Student: The target is a DUF3227 domain-containing protein from unclassified Candidatus Bathyarchaeota, possibly a single domain of it: MSEKQTNQKKKLGDASLNEAKKKFNELLVESILEGLDFGEVVLRFLELKSQVKRDSIAEKPELFVEKLEDLLGVWMADIFEERILRILCGKLGIEYSVIDALTFSNAVKKSLKEYLKTCQNGT

The starting binder is a nanobody: EVQLVESGGGLVQPGGSLRLSCAASGFTISDYKVSWVRQAPGKGLEWIGRITSSGSAIYNPSLKSLVTISRDNSKNTLYLQMNSLRAEDTATYYCARGSISTLDRGNPRNIWGQGTTVTVSS

The two are predicted to dock like this:
């Protein structure tokens, strides 16, 4: 069990990391939907009118921020960005303080790194 | 080492103008939330504003008409332009790295500059 699982664990480790990245993006999308007023409407608008792809927001968080600010203005976007990140941290089980000093884009990237560390450590 | 250093404070007459600088070292200023904050003598901290993720500025609504925040990424420096200064603008002005909701001089996760003092007096 242990030695065969170690070799499969290496290969499944890469597949598990890809699955973890997909799961992270799903949690980010959930956080966006919960954090935005009328979140489904806003996100669908960004999908239709901007090049924001729901299944890959975590790969291009800069695009999401840019288009959200274009749609809502800088004040409202900034408020929602913090709300989204707080919800995301709650879903990931990480403290908001780990990412609270970063811009939204860098906070998302750091949150992904923290999430992946948790997945690699078997938590 | 991660540091923030404010400069440009001093004595100015009412109605005057002043530009403050906040030089960052040890990190790229545009990757982080860096705010201007002030503290008048005997008062609490008052958040002034910061540059948003897109490079636009966002301000405390009560100060919006009085200040302009800008950033020069090539110099890794944040600026605060203040105009039509009044005696109540007398304060120590800080730049600080961290979320507005957790900014505190006792929070070890925040990075604070030493501050620059602005005195508005005849």
């Amino acid at each position: 069990m242990s030695e065969k699982q170690t070799n499969q664990k290496k290969k499944l480790g890469d597949a598990s990391l890809n699955e973890a990245k997909k799961k992270f993006n799903e949690l980010l999308v959930e956080s966006i939907l919960e954090g935005l007023d009328f979140g489904e409407v806003v996100l669908r608008f960004l999908e239709l009118k901007s090049q924001v792809k729901r299944d890959s927001i975590a790969e291009k968080p800069e695009l999401f921020v840019e288009k959200l600010e274009d749609l809502l203005g800088v004040w409202m976007a900034d408020i929602f960005e913090e709300r989204i990140l707080r919800i995301l941290c709650g879903k990931l089980g990480i403290e908001y303080s780990v990412i609270d000093a970063l811009t939204f884009s860098n906070a998302v990237k750091k949150s992904l790194k923290e999430y992946l560390k948790t997945c690699q450590n078997g938590t | 080492e991660v540091q923030l250093v404010e400069s440009g404070g001093g004595l100015v007459q009412p109605g005057g103008s002043l530009r403050l600088s906040c030089a960052a070292s040890g990190f790229t200023i545009s990757d982080y939330k860096v705010s201007w904050v002030r503290q008048a003598p005997g008062k609490g901290l008052e958040w002034i504003g910061r540059i948003t993720s897109s490079g636009s500025a966002i301000y405390n609504p009560s100060l919006k008409s009085l200040v302009t925040i800008s950033r020069d990424n090539s110099k890794n420096t944040l600026y605060l332009q203040m105009n039509s200064l009044r005696a109540e603008d007398t304060a120590t002005y800080y730049c600080a790295r961290g979320s507005i909701s957790t900014l505190d001089r006792g929070n070890p996760r925040n990075i604070w500059g030493q501050g620059t003092t602005v005195t508005v007096s005849s």

How does it sit?

Tutor: All structures and binding effects here come from computer models, not measurements. Numbering is sequential along each chain, without an antibody scheme.

In the binder's CDR1, Asp31 and Lys33 form backbone hydrogen bonds with target loop residues Thr103 and Ala101, while Tyr32 rests against target Ala101 and Leu102. CDR2 faces helical residues: its Arg50 forms a salt bridge with target Asp78, Ser54 hydrogen-bonds to target Glu69, and Ile58 lies against target Trp75. In CDR3, Ser99 meets target Asp100, and Arg109 meets target Ser97.

Student: Is swapping binder Arg109 to Trp harmful or helpful?

Tutor: Harmful, by prediction. Arginine lies against target Ser97 and hydrogen-bonds to its backbone, whereas tryptophan finds no lasting contact. A bulky ring may fit poorly here. The parent, meaning the best design so far, changes only when a swap improves on it.

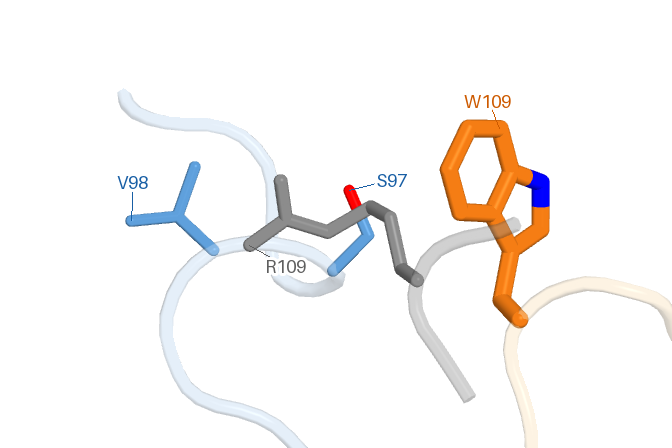
Arg109 to Trp near target Ser97 and Val98, with the old side chain gray, the new one orange and target residues blue. Each close-up shows one of several predicted models, with close polar atoms joined by dashes; some don't hold up in repeat predictions, and the text doesn't count them.

Student: True or false: Lys33 to Arg, in CDR1, would favor binding.

Tutor: False; it is predicted to disfavor binding. Arginine keeps the backbone bond to target Ala101 and adds hydrogen bonds to Tyr96 and the backbone of Asp100 and Leu102. But lysine's packing against Ala101 and Leu102 disappears, and that snug fit may matter more.

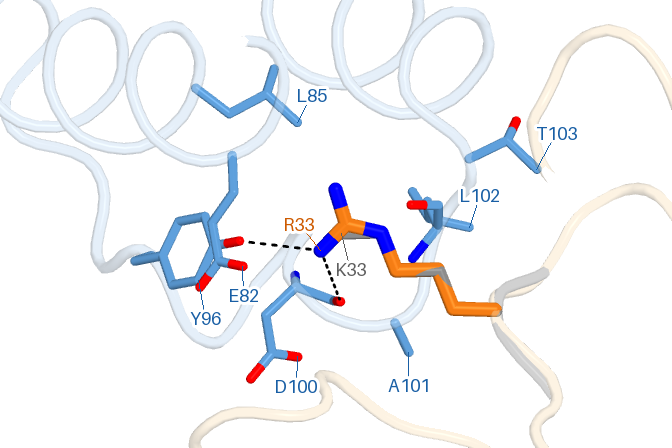
Lys33 to Arg, with target residues including Tyr96, Asp100, Ala101 and Leu102.

Student: Is the design with Asn107 to Asp, in CDR3, worth pursuing?

Tutor: Not for binding, which is modelled as about the same. Neither residue steadily touches the target, though binder Ser101 loses its hydrogen bond to target Glu82.

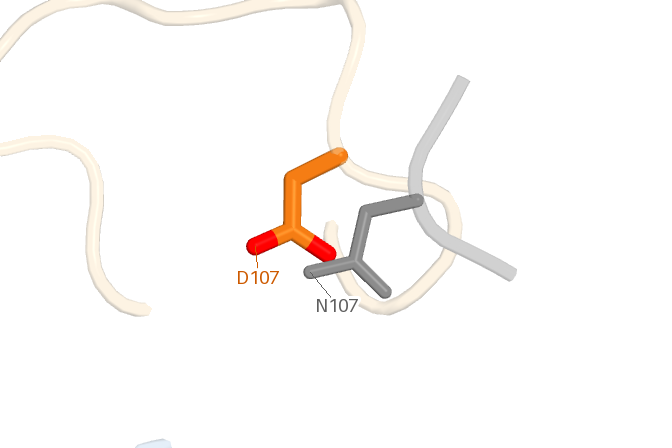
Asn107 to Asp, with no target residue close enough to draw.

Student: Is binding gained or reduced with Thr102 to Lys plus Arg109 to Phe, both in CDR3?

Tutor: Reduced, in the model. Lysine turns a glancing contact with target Asp100 into a salt bridge, but phenylalanine gives up the contacts with target Ser97. Another aromatic at 109 may be the trouble, though the swaps cannot be judged separately.

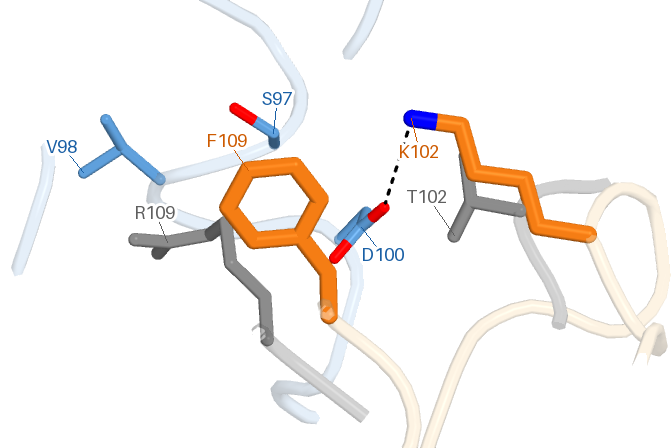
Thr102 to Lys and Arg109 to Phe, near target Ser97, Val98 and Asp100.

Student: Is Ser99 to Pro, in CDR3, harmful or helpful?

Tutor: Helpful, the prediction says, so this becomes the parent. Serine touches target Asp100, while proline also rests against Ala101. Its ring may fit the target loop better and stiffen CDR3. The gain comes although binder Ser101 loses its bond to target Glu82 and binder Arg109 its packing against target Ser97.

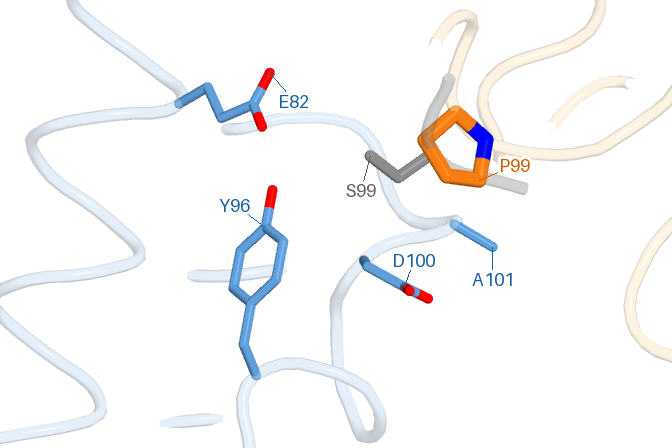
Ser99 to Pro, near target Glu82, Tyr96, Asp100 and Ala101.

Student: True or false: relative to this parent, Ser53 to His in CDR2 would favor binding.

Tutor: False; weaker binding is expected. Serine nestles against target Val65 and hydrogen-bonds to the backbone of Phe104 and Ser105. Histidine meets target Thr103 instead, and its CDR2 neighbors lose contacts with target Glu66 and Glu69. The ring is probably too large.

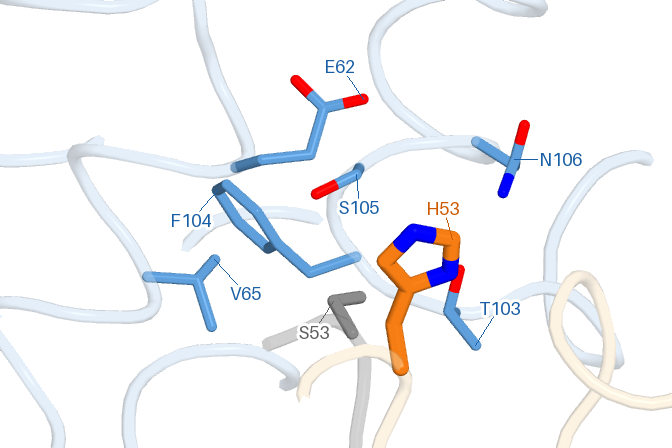
Ser53 to His, with target residues including Val65, Thr103, Phe104 and Ser105.

Student: Is Ser56 to Arg, in CDR2, worth pursuing?

Tutor: Yes, it is predicted to bind better, and it joins Pro99 in the parent. Serine hydrogen-bonds to target Glu69. Arginine forms salt bridges with target Glu69 and Asp70, bonds to the Glu66 backbone, and lies along Glu69 and Val74. A long, positive side chain seems well matched to this acidic helix.

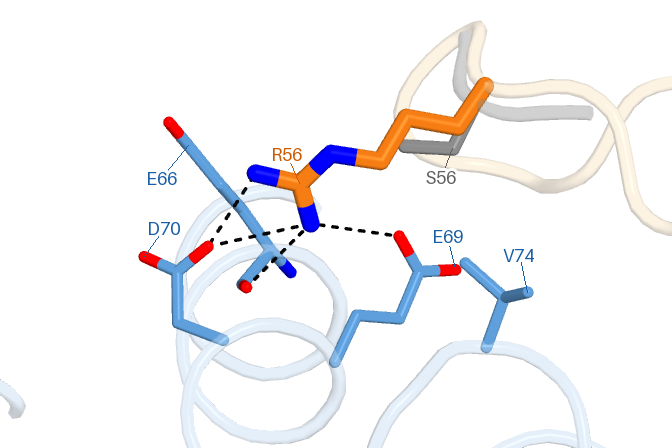
Ser56 to Arg, beside target Glu66, Glu69, Asp70 and Val74.

Student: Is binding gained or reduced with Asp104 to Ser, in CDR3?

Tutor: Neither; computed binding hardly moves. The position has no stable target contact either way, which may explain why its charge is dispensable.

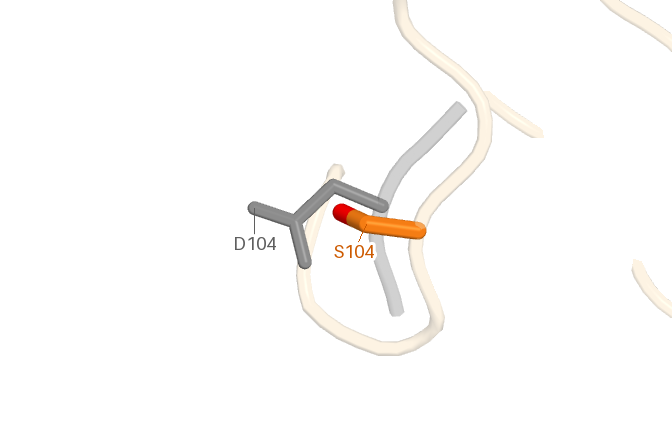
Asp104 to Ser, with no target residue near enough to show.

Student: Is Ser54 to Gly, in CDR2, harmful or helpful?

Tutor: Neither, by prediction. Glycine gives up the contact with target Glu66 and the hydrogen bond to Glu69. Nearby contacts rearrange, with some losses, but binder Thr52 gains packing against target Val74 and binder Tyr59 a backbone bond to target Trp75, perhaps compensating.

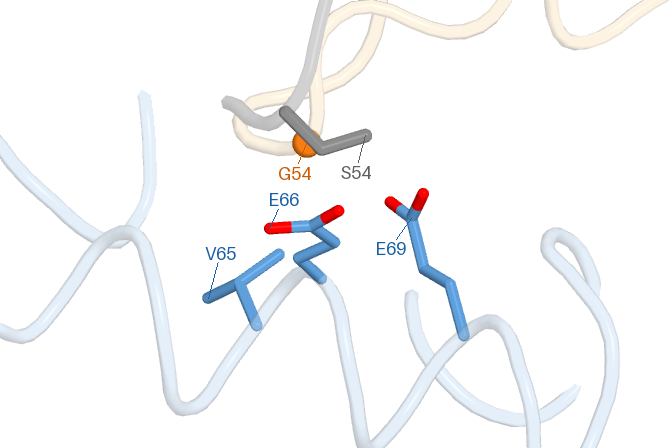
Ser54 to Gly, near target Val65, Glu66 and Glu69.

Student: True or false: Ala57 to Ile, in CDR2, would favor binding.

Tutor: False; modelled binding is essentially unaffected. Both residues only graze target Val74, so the extra hydrophobic bulk apparently goes unused.

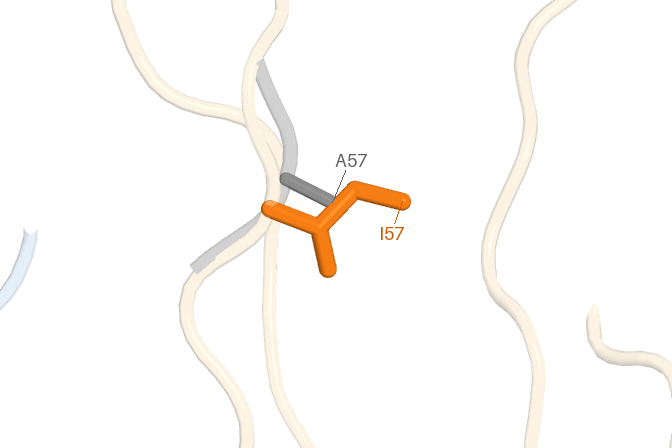
Ala57 to Ile, with no target residue close enough to draw.

Student: Is the design with Arg50 to Val, in CDR2, worth pursuing?

Tutor: No, it is expected to bind worse. Short, uncharged valine cannot replace the salt bridge to target Asp78, which is the likely cost. Binder Lys33 also loses its packing against target Ala101.

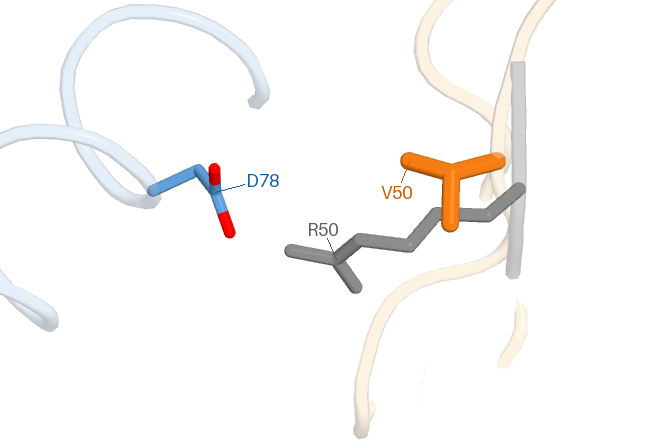
Arg50 to Val, facing target Asp78.

Student: Is binding gained or reduced with Ser53 to Ile?

Tutor: Reduced, according to the model. Isoleucine still touches target Val65 but lacks the bonds to the Phe104 and Ser105 backbone. As with histidine, the space may be too tight.

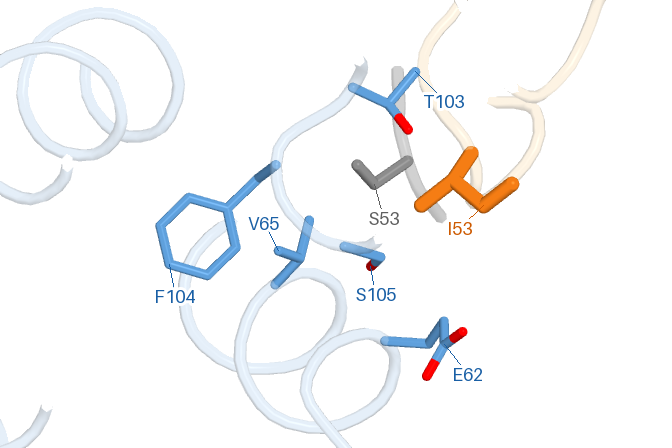
Ser53 to Ile, with target residues including Val65, Phe104 and Ser105.

Student: Is Tyr32 to Thr in CDR1, together with Tyr59 to Met in CDR2, harmful or helpful?

Tutor: Harmful, as computed. Threonine only brushes target Ala101 and Leu102, which the tyrosine ring covers. Position 59 skims target Trp75 either way. The missing ring at 32 is a plausible cause, but neither swap is tested alone.

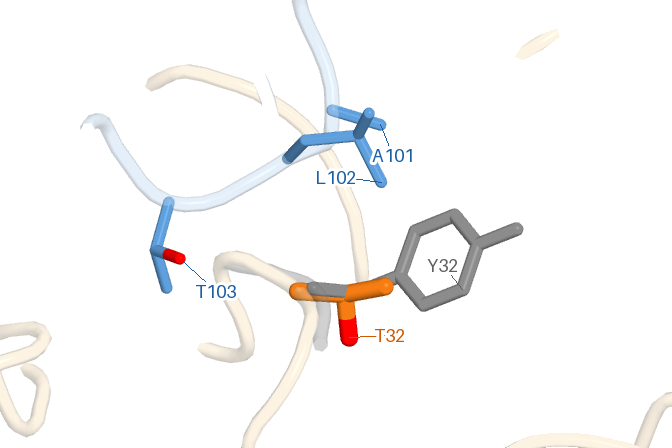
Tyr32 to Thr, beside target Ala101, Leu102 and Thr103.

Student: True or false: Arg56 to Tyr would favor binding.

Tutor: False; predicted binding is far worse. Tyrosine keeps contact with target Val74 but loses the salt bridges to Glu69 and Asp70 and the bond to the Glu66 backbone. This suggests that bulk cannot stand in for positive charge here.

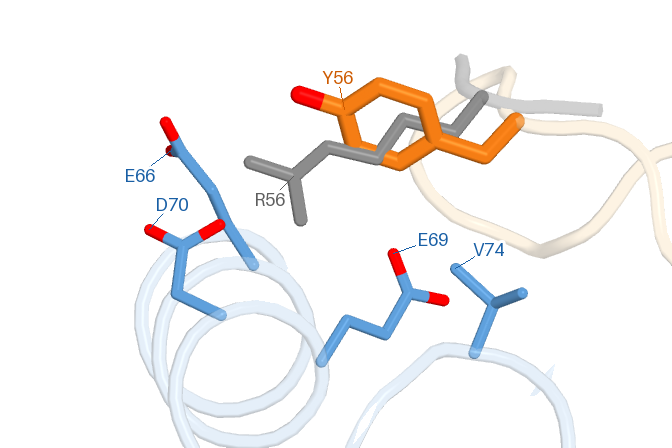
Arg56 to Tyr, beside target Glu66, Glu69, Asp70 and Val74.

Student: Is Arg109 to Asn worth pursuing?

Tutor: Not for binding, where the prediction is about unchanged. Asparagine loses the contacts with target Ser97 and a salt bridge that arginine makes to target Asp100 in this parent. Those seem dispensable, so tryptophan's penalty more likely reflects its bulk, although the parents differ.

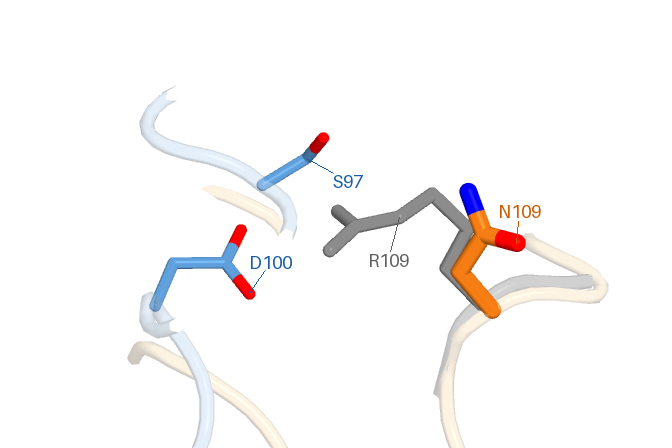
Arg109 to Asn, near target Ser97 and Asp100.

Student: Is binding gained or reduced with Ser53 to Ala?

Tutor: Neither; it is modelled as much the same. Alanine stays against target Val65 without serine's hydrogen bonds. Set beside histidine and isoleucine, this implies that small size matters more than the hydroxyl.

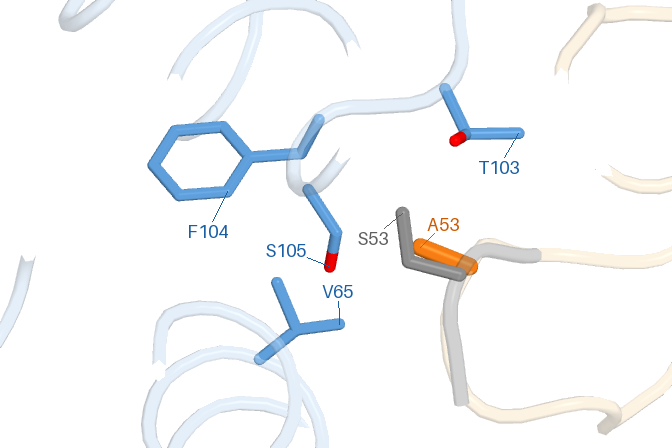
Ser53 to Ala, near target Val65, Thr103, Phe104 and Ser105.

Student: Is Ile58 to Leu in CDR2, together with Ile100 to Met in CDR3, harmful or helpful?

Tutor: Helpful, by prediction, and both are kept. Leucine meets target Val74, Trp75 and Asp78 just as isoleucine does, and binder position 100 has no lasting contact either way, so their own contacts don't explain the gain. New hydrogen bonds link binder Ser53 to target Ser105 and the backbone of binder Tyr59 to target Trp75. CDR2 may settle better, but neither swap can take sole credit.

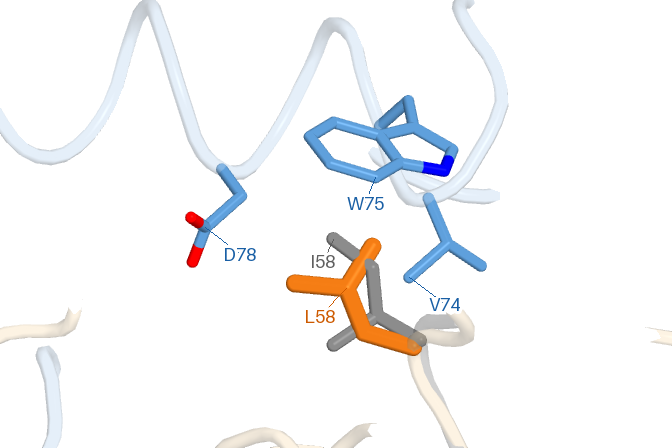
Ile58 to Leu, beside target Val74, Trp75 and Asp78.

Student: Which design is best overall?

Tutor: The one combining Ser56 to Arg, Ile58 to Leu, Ser99 to Pro and Ile100 to Met. It is predicted to bind far better than the start, with a confidently modelled interface: EVQLVESGGGLVQPGGSLRLSCAASGFTISDYKVSWVRQAPGKGLEWIGRITSSGRALYNPSLKSLVTISRDNSKNTLYLQMNSLRAEDTATYYCARGPMSTLDRGNPRNIWGQGTTVTVSS

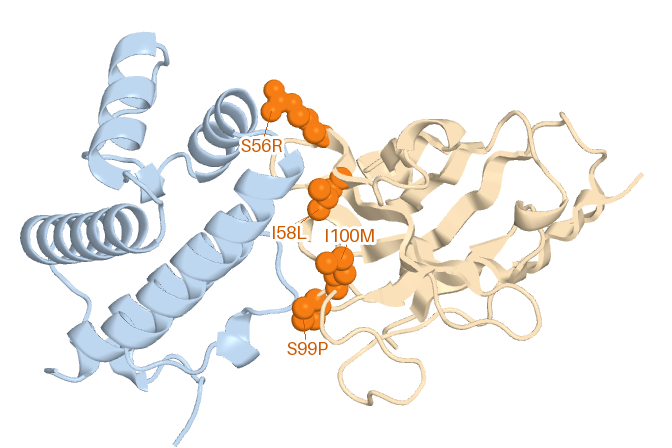
The final complex, with the target pale blue, the binder pale orange and side chains that differ from the start as orange spheres.

Student: What does this target want from a binder?

Tutor: The predictions favor long, positive side chains facing its acidic helical residues: binder Arg56 at target Glu69 and Asp70, and binder Arg50 at target Asp78. Along the target loop from Asp100 to Leu102, they favor close packing by binder Lys33, Pro99 and probably Tyr32. They also favor a small residue at binder position 53, and Leu58 against target Val74 and Trp75, at least when paired with Met100.

They argue against bulk at binder position 53, aromatics at 56 or 109, arginine at 33, and removing Arg50. Extra hydrogen bonds alone do not assure a predicted gain; the side chain apparently has to fit as well.